Student: The target is the BACK domain of Kelch repeat and BTB domain-containing protein 2 from Pongo abelii: CVRLLSFADLFSCEELKQSAKRMVEHKFTAVYHQDAFMQLSHDLLIDILSSDNLNVEKEETVREAAMLWLEYNTESRSQYLSSVLSQIRIDALSEVT

The starting antibody Fv, numbered sequentially along each chain, is: VH: QVQLEQSGAEVKKPGSSVKVSCKASGPVVYSGPLSWVRQAPGQGLEWMGRIGLEPGDINYAQKFQGRVTFTADKSTATSYMELRSLKSEDTAVYYCARRAYLEGGPRLEVWGLGTTVTVSS VL: DIVMTQSPLSLPVIPGEPASISCRSSQSVFELFGFTLLDWYLQKPGQSPQLLIYLVSNRASGVPDRFSGSGSGTDFTLTISRVEAEDVGVYYCLQRGLGTPYTFGGGTKLEIK

This is the structural model for those sequences.
């Protein structure tokens, strides 16, 4: 489903893109370590990581996915450290109980 | 399941070079950067560097900068480490290693069995 | 480069007793998205190294729960709650940098008395 998401985005097939995104969200723990996930564009990665619908048990799974994606190509992707970090804040801010 | 197959043992003379291969086989859910690690007889592990899957994503340990070259051939799933200007101190077992993930499971790291390189006159 | 110093260099243990191995870094180990990039490896006699613990405290696939890791900053510890004969070998810590060289500790040889 991750390859389908990237394909749909590349060709601006919005309905297919949203369907593929829901599949990735549902199966997130099974797909975040796949090579196709590592090939997500920065914009698609942010779109996935910011989703309220990710099917995960633990916040650290989302952080791990971000780490793996960034480590896949550190030379070109290190520029995205701040933007990716903003989507996966480790410590909850002012509204935490 | 996932395996890294390395080329056979080599005996080399000082001043020559060696090229060790590392071929990936089996199913892999995630295939991260490949590390090269060596171990001299009776000594600890020494990280030589890593090569990623994208062009130019290569990092060499400072000690080997200028003497080592990593390459990869995606069509054959084979990576190579070439060490030039060999010295007796380069006698070691050379390993390739790559992080892997099994679907739904904890992480593992796959290591080749090692390639013994002996540098002697 | 970050220097990783392990202690002890040799650790004889009676089977069934706990063991603890220390790893100290010359500067804080890199932290990426809340993960400290510090791993532990075991090299059993005659074998390739194998990943034991990743990201300070997570057990790799197939690693028994008697192995645990802890620490932060510059000080890290690998703990074996009850040593078994199969745990014999040399233990290494590894720090991973982002875009910088990785470095191994010098190793700790665990032996059964």
């Amino acid at each position: 489903c991750v390859r389908l998401l990237s394909f749909a985005d590349l060709f601006s097939c919005e309905e297919l893109k949203q369907s593929a995104k829901r599949m990735v969200e549902h199966k997130f723990t099974a797909v975040y370590h796949q090579d196709a996930f590592m090939q997500l564009s920065h914009d698609l990665l942010i779109d996935i990581l910011s989703s309220d619908n990710l099917n995960v048990e633990k916040e650290e799974t989302v952080r791990e996915a971000a780490m793996l994606w960034l480590e896949y190509n550190t030379e070109s992707r290190s520029q995205y450290l701040s933007s990716v970090l903003s989507q996966i804040r480790i410590d909850a801010l002012s509204e935490v109980t | 399941q996932v395996q890294l197959e390395q080329s056979g043992a080599e005996v080399k003379k000082p001043g020559s070079s060696v090229k060790v291969s590392c071929k990936a086989s089996g199913p892999v859910v995630y295939s991260g950067p490949l590390s090269w690690v060596r171990q001299a007889p009776g000594q600890g592990l020494e990280w030589m560097g890593r090569i990623g899957l994208e062009p130019g994503d290569i990092n060499y340990a400072q000690k080997f900068q200028g003497r080592v070259t990593f390459t990869a051939d995606k069509s054959t799933a084979t990576s190579y480490m070439e060490l030039r200007s060999l010295k007796s101190e380069d006698t070691a077992v050379y390993y390739c290693a790559r992080r892997a993930y099994l679907e739904g499971g904890p992480r593992l790291e796959v290591w080749g069995l090692g390639t013994t390189v002996t540098v002697s006159s | 480069d970050i220097v990783m110093t392990q202690s002890p260099l040799s650790l004889p243990v009676i089977p069934g007793e706990p063991a603890s191995i220390s790893c100290r870094s010359s500067q804080s180990v890199f932290e990426l998205f809340g993960f400290t990039l510090l791993d532990w490896y075991l090299q059993k006699p005659g074998q390739s190294p194998q990943l034991l613990i990743y990201l300070v405290s997570n057990r790799a696939s197939g690693v028994p729960d008697r192995f645990s890791g802890s620490g932060s900053g510059t000080d890290f510890t690998l703990t074996i709650s009850r040593v078994e004969a199969e745990d014999v070998g040399v233990y290494y810590c590894l720090q991973r940098g982002l875009g910088t060289p990785y470095t191994f500790g010098g190793g700790t040889k665990l032996e059964i008395k």

Tutor: All structures and effects here are computed predictions about the interface, not measurements.

Student: Heavy Leu53, in CDR-H2, rests against the target's Tyr72. Does L53Q make the binder less effective?

Tutor: No, it is predicted to be more effective. Gln53 still packs on Tyr72, and its amide may suit a partly exposed edge better than leucine. This becomes the reference.

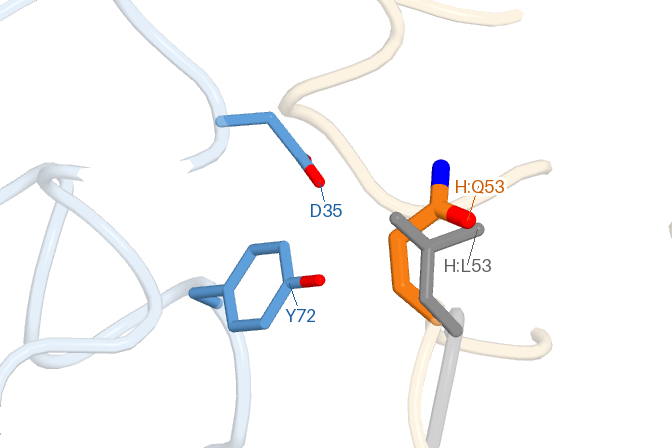
Heavy L53Q near Asp35 and Tyr72, with the old side chain gray, the new one orange and target residues blue. The close-ups each come from a single predicted structure, whose polar contacts are dashed; the text follows the consensus of the predictions, so the two can differ.

Student: Light Gly34, in CDR-L1, grazes the target's Arg63. Is G34S favourable or unfavourable?

Tutor: Unfavourable in the prediction, so it is dropped. Serine also just grazes Arg63, and the contacts don't explain the decline.

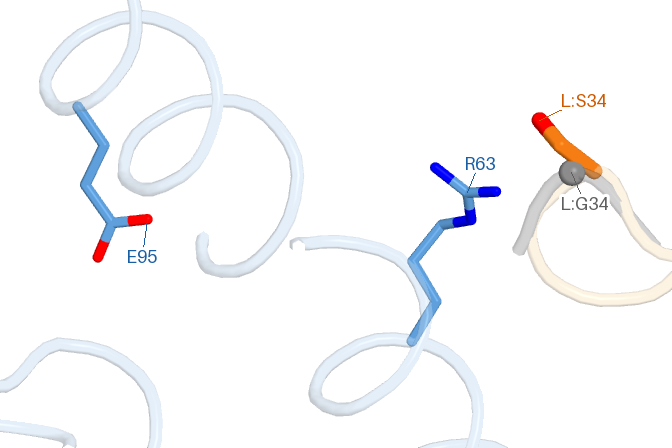
Light G34S with the target's Arg63 and Glu95.

Student: Would light G34K, at that same glycine, help or hurt?

Tutor: Neither, by the prediction, and glycine stays. Lysine packs on the target's Arg63 but brings a positive charge near its Arg89, so the effects may cancel.

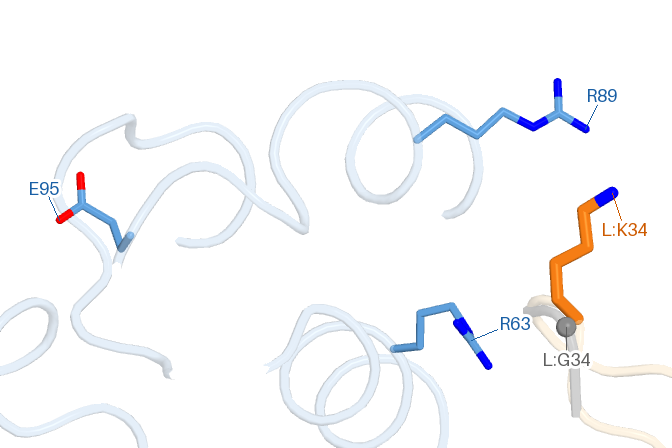
Light G34K with the target's Arg63, Arg89 and Glu95.

Student: Heavy Ser31, in CDR-H1, has no steady contact. Should I worry that S31N might wreck binding?

Tutor: No, it is expected to enhance it. Asn31 hydrogen-bonds to the target's Asp35 through both backbone and side chain, while heavy Arg50 and Asn59 engage the target's Glu75. These added polar contacts probably help, and the reference takes the mutation.

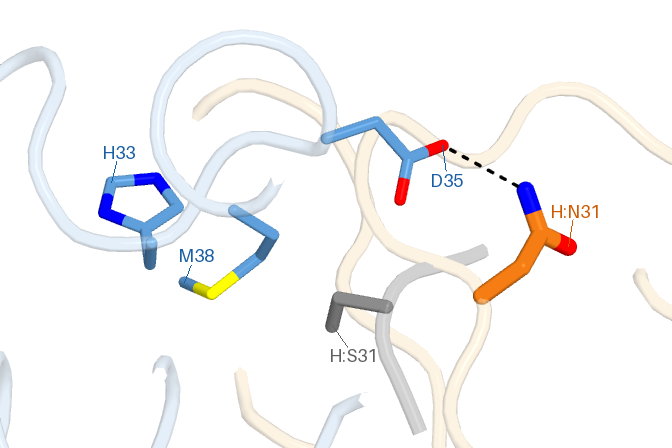
Heavy S31N with the target's His33, Asp35 and Met38.

Student: Light Phe33 hydrogen-bonds through its backbone to the target's Arg63 and nestles among Ala66, Met67, Leu70, Leu81, Val84 and Leu85. Does F33M make the binder less effective?

Tutor: Yes, predicted binding weakens, so phenylalanine stays. Methionine keeps the hydrogen bond but loses Leu70 and Leu81. A slim, flexible chain probably fills this hydrophobic pocket less well than a ring.

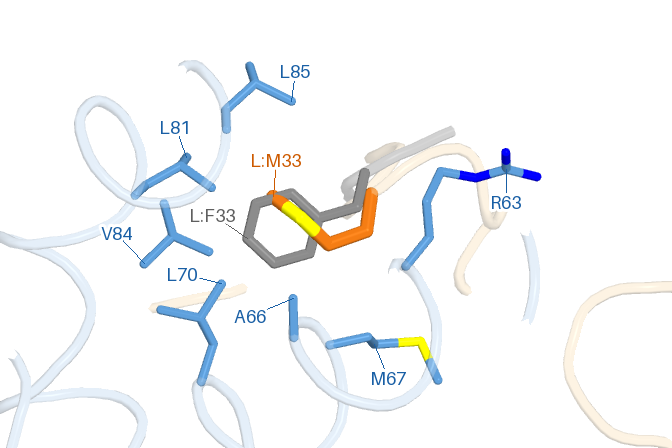
Light F33M with the target's Arg63, Ala66, Met67, Leu70, Leu81, Val84 and Leu85.

Student: Heavy Asn59 hydrogen-bonds to the target's Glu75, and light Glu31 has no steady contact. How do you rate heavy N59M + light E31D?

Tutor: The prediction is strongly unfavourable, and the pair is discarded. No reliable binding arrangement emerges. Methionine cannot replace that hydrogen bond, but neither mutation can be blamed alone.

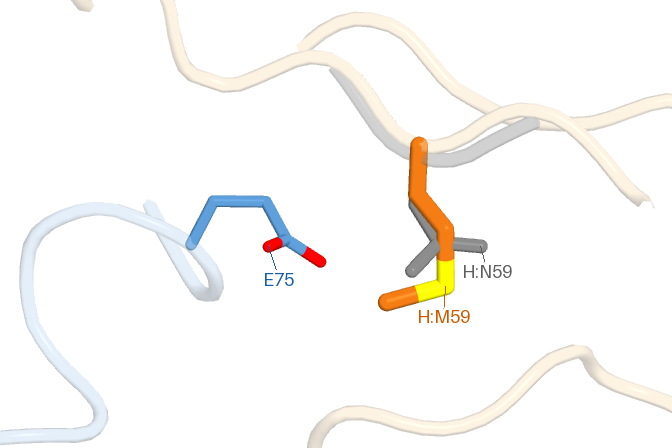
Heavy N59M, laid onto the reference's pose, with the target's Glu75.

Student: Heavy Ala100, in CDR-H3, makes no lasting target contact. Would A100V help or hurt?

Tutor: It is predicted to hurt, so alanine stays. Valine makes none either, yet heavy Glu54 loses its hydrogen bond to the target's Asn73, and heavy Asp57 approaches the like-charged Glu75. The branched side chain may nudge neighbouring loops.

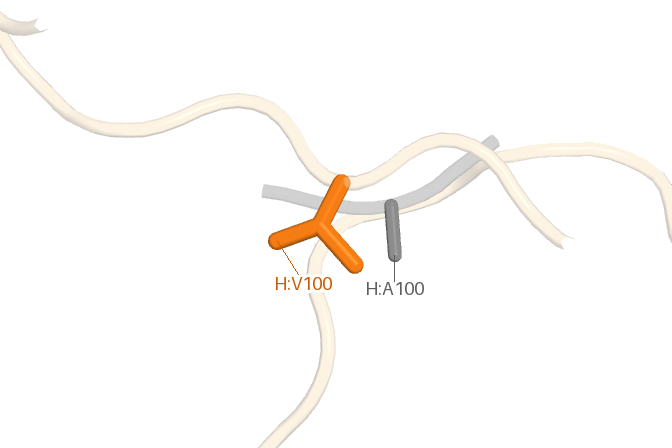
Heavy A100V, with no target residue close enough to draw.

Student: Heavy Glu103 also lacks a steady partner. Should I worry about E103P?

Tutor: No, modelled binding is about unchanged, as is the reference. Proline stays clear of the target too. Heavy Val29 and Tyr30 gain contacts, without evident benefit.

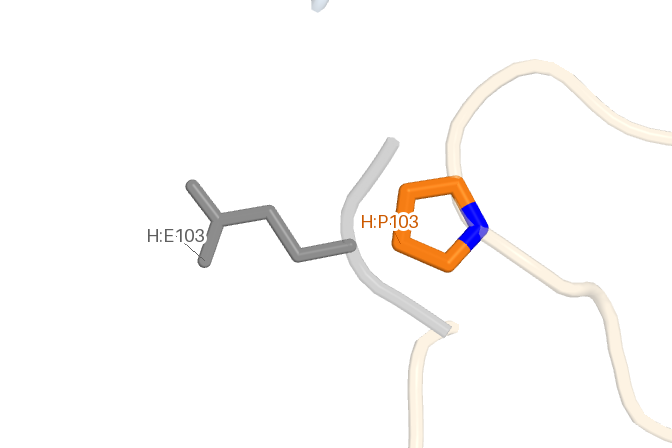
Heavy E103P, with no target residue within drawing range.

Student: Heavy Ile58 skims the target's Glu75, and light Gly99, in CDR-L3, skims Thr74 and Glu75. Does heavy I58T + light G99L make the binder less effective?

Tutor: No, more effective in the prediction, and both join the reference. Thr58 remains marginal, while Leu99 packs on the target's Glu75 and Ser78, though light Leu98 loses some packing. Leucine plausibly fills space that glycine leaves empty, but the credit belongs to the pair.

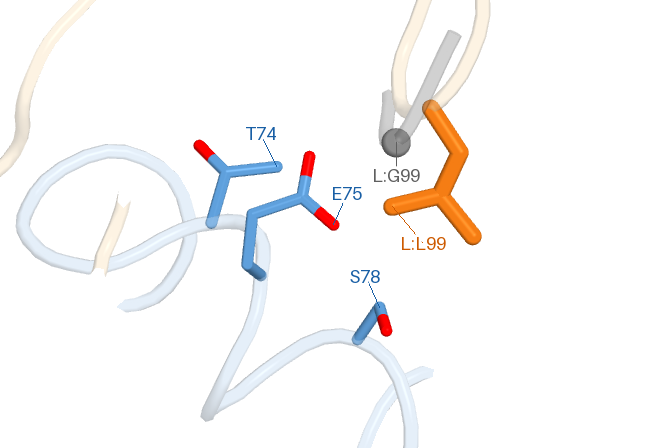
Light G99L with the target's Thr74, Glu75 and Ser78.

Student: Heavy Pro33 brushes the target's Glu71, and light Gly34 brushes Arg63 and Ile90. Is heavy P33L + light G34R favourable?

Tutor: It is predicted to be very unfavourable, and both are dropped. Arg34 hydrogen-bonds to the target's Ile90 backbone and Ser94, while heavy Leu33 makes only glancing contacts. Heavy Asp57 loses its bonds to the target's Ser76. Removing proline might reshape the heavy loops, though either mutation could be responsible.

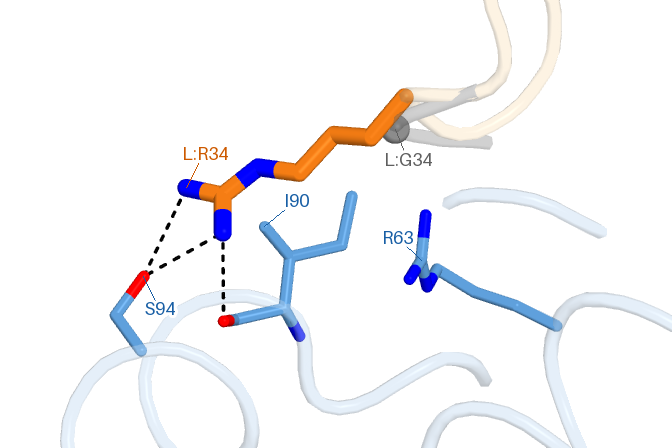
Light G34R with the target's Arg63, Ile90 and Ser94.

Student: Heavy Tyr101 lies against the target's His33 and Leu68. Would Y101V help or hurt?

Tutor: Neither, as modelled, so tyrosine stays. Valine keeps His33 and loses Leu68, while CDR-H1 gains contacts with the target's Gln34 and Asp35, perhaps compensating.

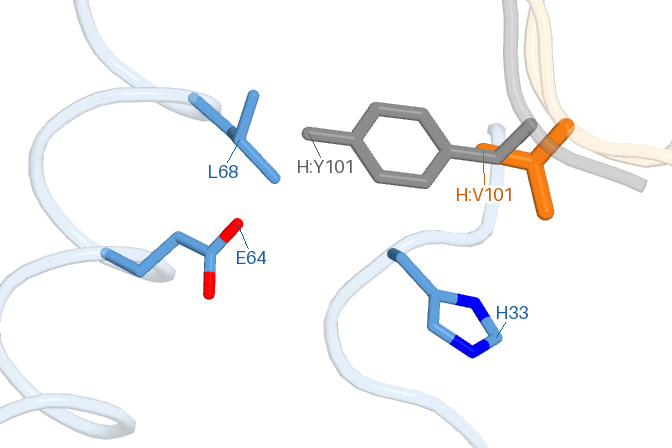
Heavy Y101V with the target's His33, Glu64 and Leu68.

Student: Heavy Gln53 packs on the target's Tyr72 and hydrogen-bonds through its backbone to Tyr72 and Asn73. Light Gly34 hardly reaches Arg63 and Ile90. Is heavy Q53E + light G34A cause for worry?

Tutor: No, it seems to leave predicted binding alone, and the reference stands. Glu53 keeps the same contacts, probably because it is similarly shaped and the bonds use its backbone. Ala34 packs on the target's Arg63.

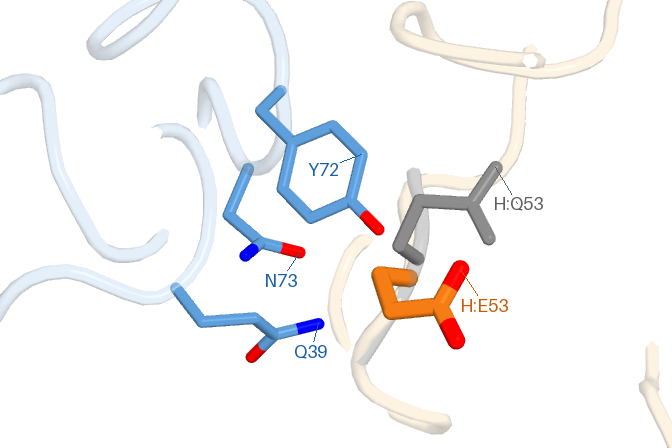
Heavy Q53E with the target's Gln39, Tyr72 and Asn73.

Student: Heavy Arg50 touches the target's Thr74 and forms a salt bridge with Glu75. Light Leu99 leans on Glu75 and Ser78. Does heavy R50K + light L99R make the binder less effective?

Tutor: No, it is computed to be about equally effective, and is not kept. Both positions let go of Glu75, but Lys50 hydrogen-bonds to Thr74 and Arg99 to Ser78, which may balance the loss.

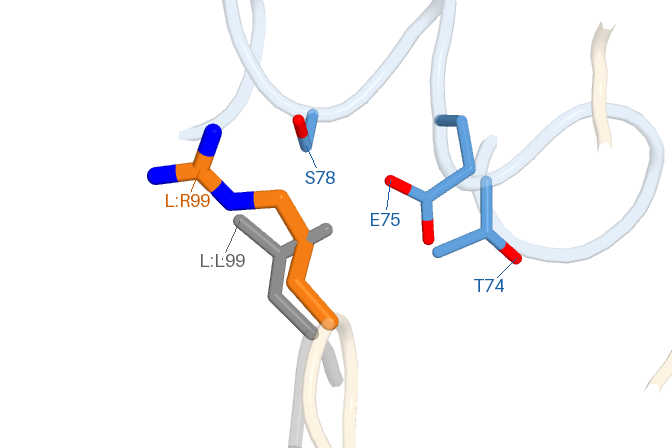
Light L99R with the target's Thr74, Glu75 and Ser78.

Student: Light Phe33 still occupies the pocket by the target's Met67 and Leu70. Is F33G favourable or unfavourable?

Tutor: Severely unfavourable in the prediction, so it is dropped. Glycine only grazes the target's Arg89, the binder shifts, and heavy Arg50 loses its salt bridge. The ring apparently anchors the whole arrangement.

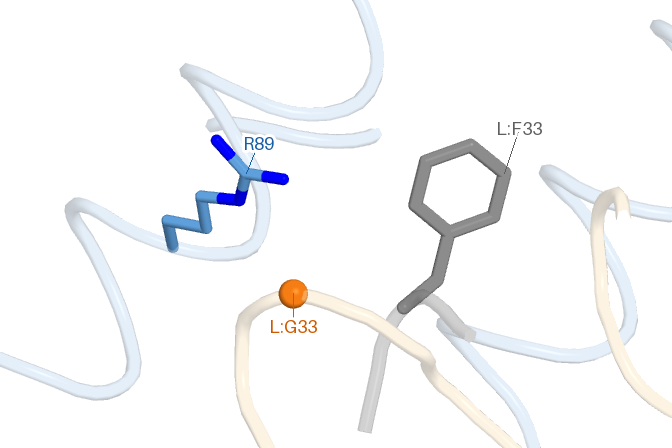
Light F33G, with the old binder laid onto the new pose, beside the target's Arg89.

Student: Heavy Glu103 still has no steady partner. Would E103P help or hurt this reference?

Tutor: Again neither, by the prediction, and it is left out. Proline makes no steady contact, so this position seems to matter little.

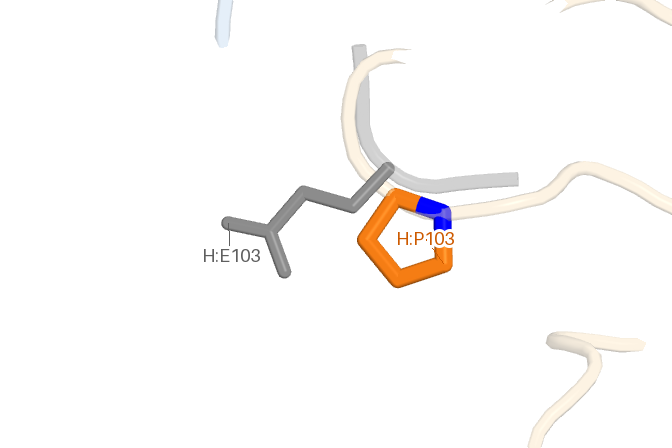
Heavy E103P, with no target residue near enough to show.

Student: Light Arg96, in CDR-L3, forms a salt bridge with the target's Glu71. Should I worry about R96L?

Tutor: Yes, binding is predicted to worsen, so arginine stays. Leucine has no steady contact, the binder moves, and CDR-H2 loses bonds to the target's Asn73 and Glu75 despite gains in CDR-H1. The charge pair likely helps orient the antibody.

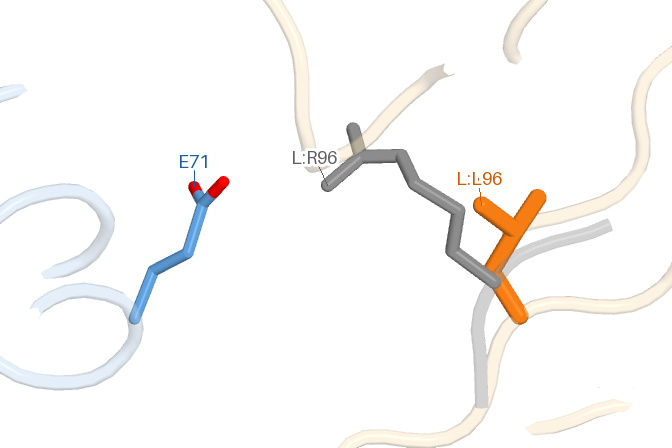
Light R96L with the target's Glu71.

Student: Heavy Tyr30 grazes the target's Asp35 and Tyr72, and heavy Tyr101 packs on His33 and Leu68. Does Y30L + Y101F make the binder less effective?

Tutor: No, predicted binding is much the same, and neither is adopted. Leu30 has no steady contact, Phe101 keeps only Leu68, and heavy Arg99 also reaches Leu68. Neither tyrosine hydroxyl appears essential.

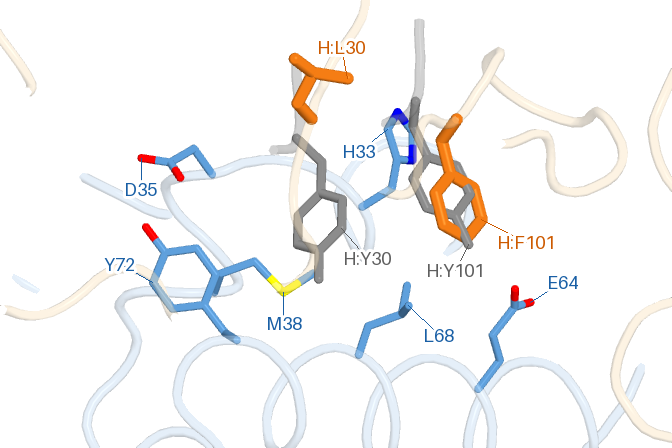
Heavy Y30L + Y101F with the target's His33, Asp35, Met38, Glu64, Leu68 and Tyr72.

Student: Is light F33L, at the ring in the target's hydrophobic pocket, favourable or unfavourable?

Tutor: Unfavourable as modelled, so phenylalanine remains. Like methionine, leucine keeps the backbone bond to the target's Arg63 but misses Leu70 and Leu81. Hydrophobicity without the ring's reach seems insufficient.

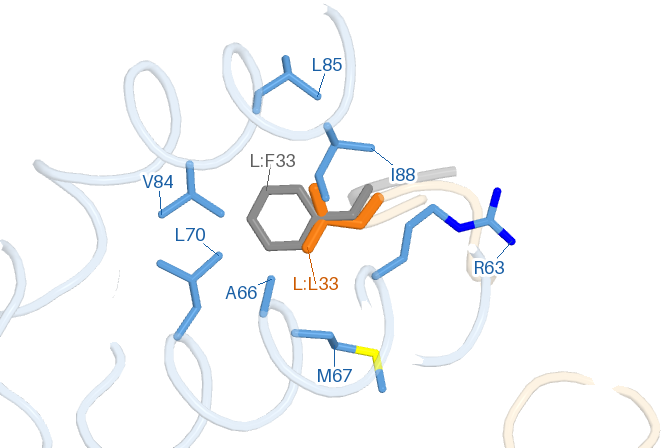
Light F33L with the target's Arg63, Ala66, Met67, Leu70, Val84, Leu85 and Ile88.

Student: Which design comes out best?

Tutor: The one carrying heavy L53Q + S31N + I58T and light G99L. It is predicted to bind far better than the start, with moderate confidence in its interface: VH: QVQLEQSGAEVKKPGSSVKVSCKASGPVVYNGPLSWVRQAPGQGLEWMGRIGQEPGDTNYAQKFQGRVTFTADKSTATSYMELRSLKSEDTAVYYCARRAYLEGGPRLEVWGLGTTVTVSS VL: DIVMTQSPLSLPVIPGEPASISCRSSQSVFELFGFTLLDWYLQKPGQSPQLLIYLVSNRASGVPDRFSGSGSGTDFTLTISRVEAEDVGVYYCLQRGLLTPYTFGGGTKLEIK

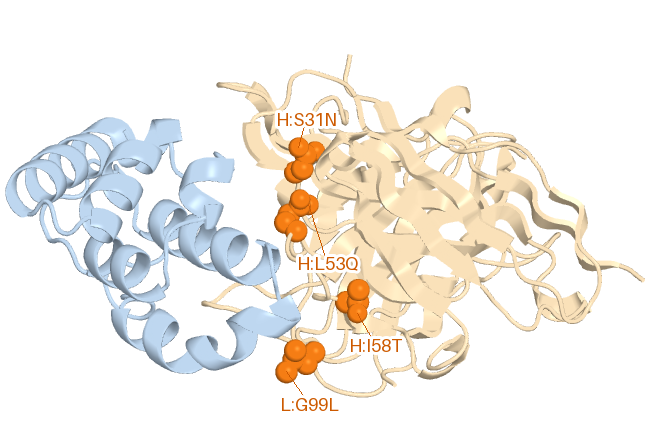
The final complex, with the target pale blue, the binder pale orange and the mutated side chains as orange spheres.

Student: What does this target want from a binder?

Tutor: The predictions favour a large aromatic at light 33, filling the target's pocket from Ala66 to Leu85, with light Leu32, Phe35 and Leu55 around the target's Met67. They favour positive partners for its acids: light Arg96 for Glu71, heavy Arg50 for Glu75 and heavy Arg107 for Glu64, though that last one is untested.

Along the target's Tyr72 to Ser76, they favour polar residues at heavy 53, 54, 57 and 59, with light Leu98 and Leu99 packing alongside. Asparagine is preferred at heavy 31, although its bonds to the target's Asp35 are not steady in the final model. Heavy 30, 101 and 103 look tolerant.

They argue against shrinking light Phe33, removing light Arg96's charge, valine at heavy 100 and serine at light 34, where nothing tried beats glycine. The pairs heavy N59M + light E31D and heavy P33L + light G34R are also ones to avoid.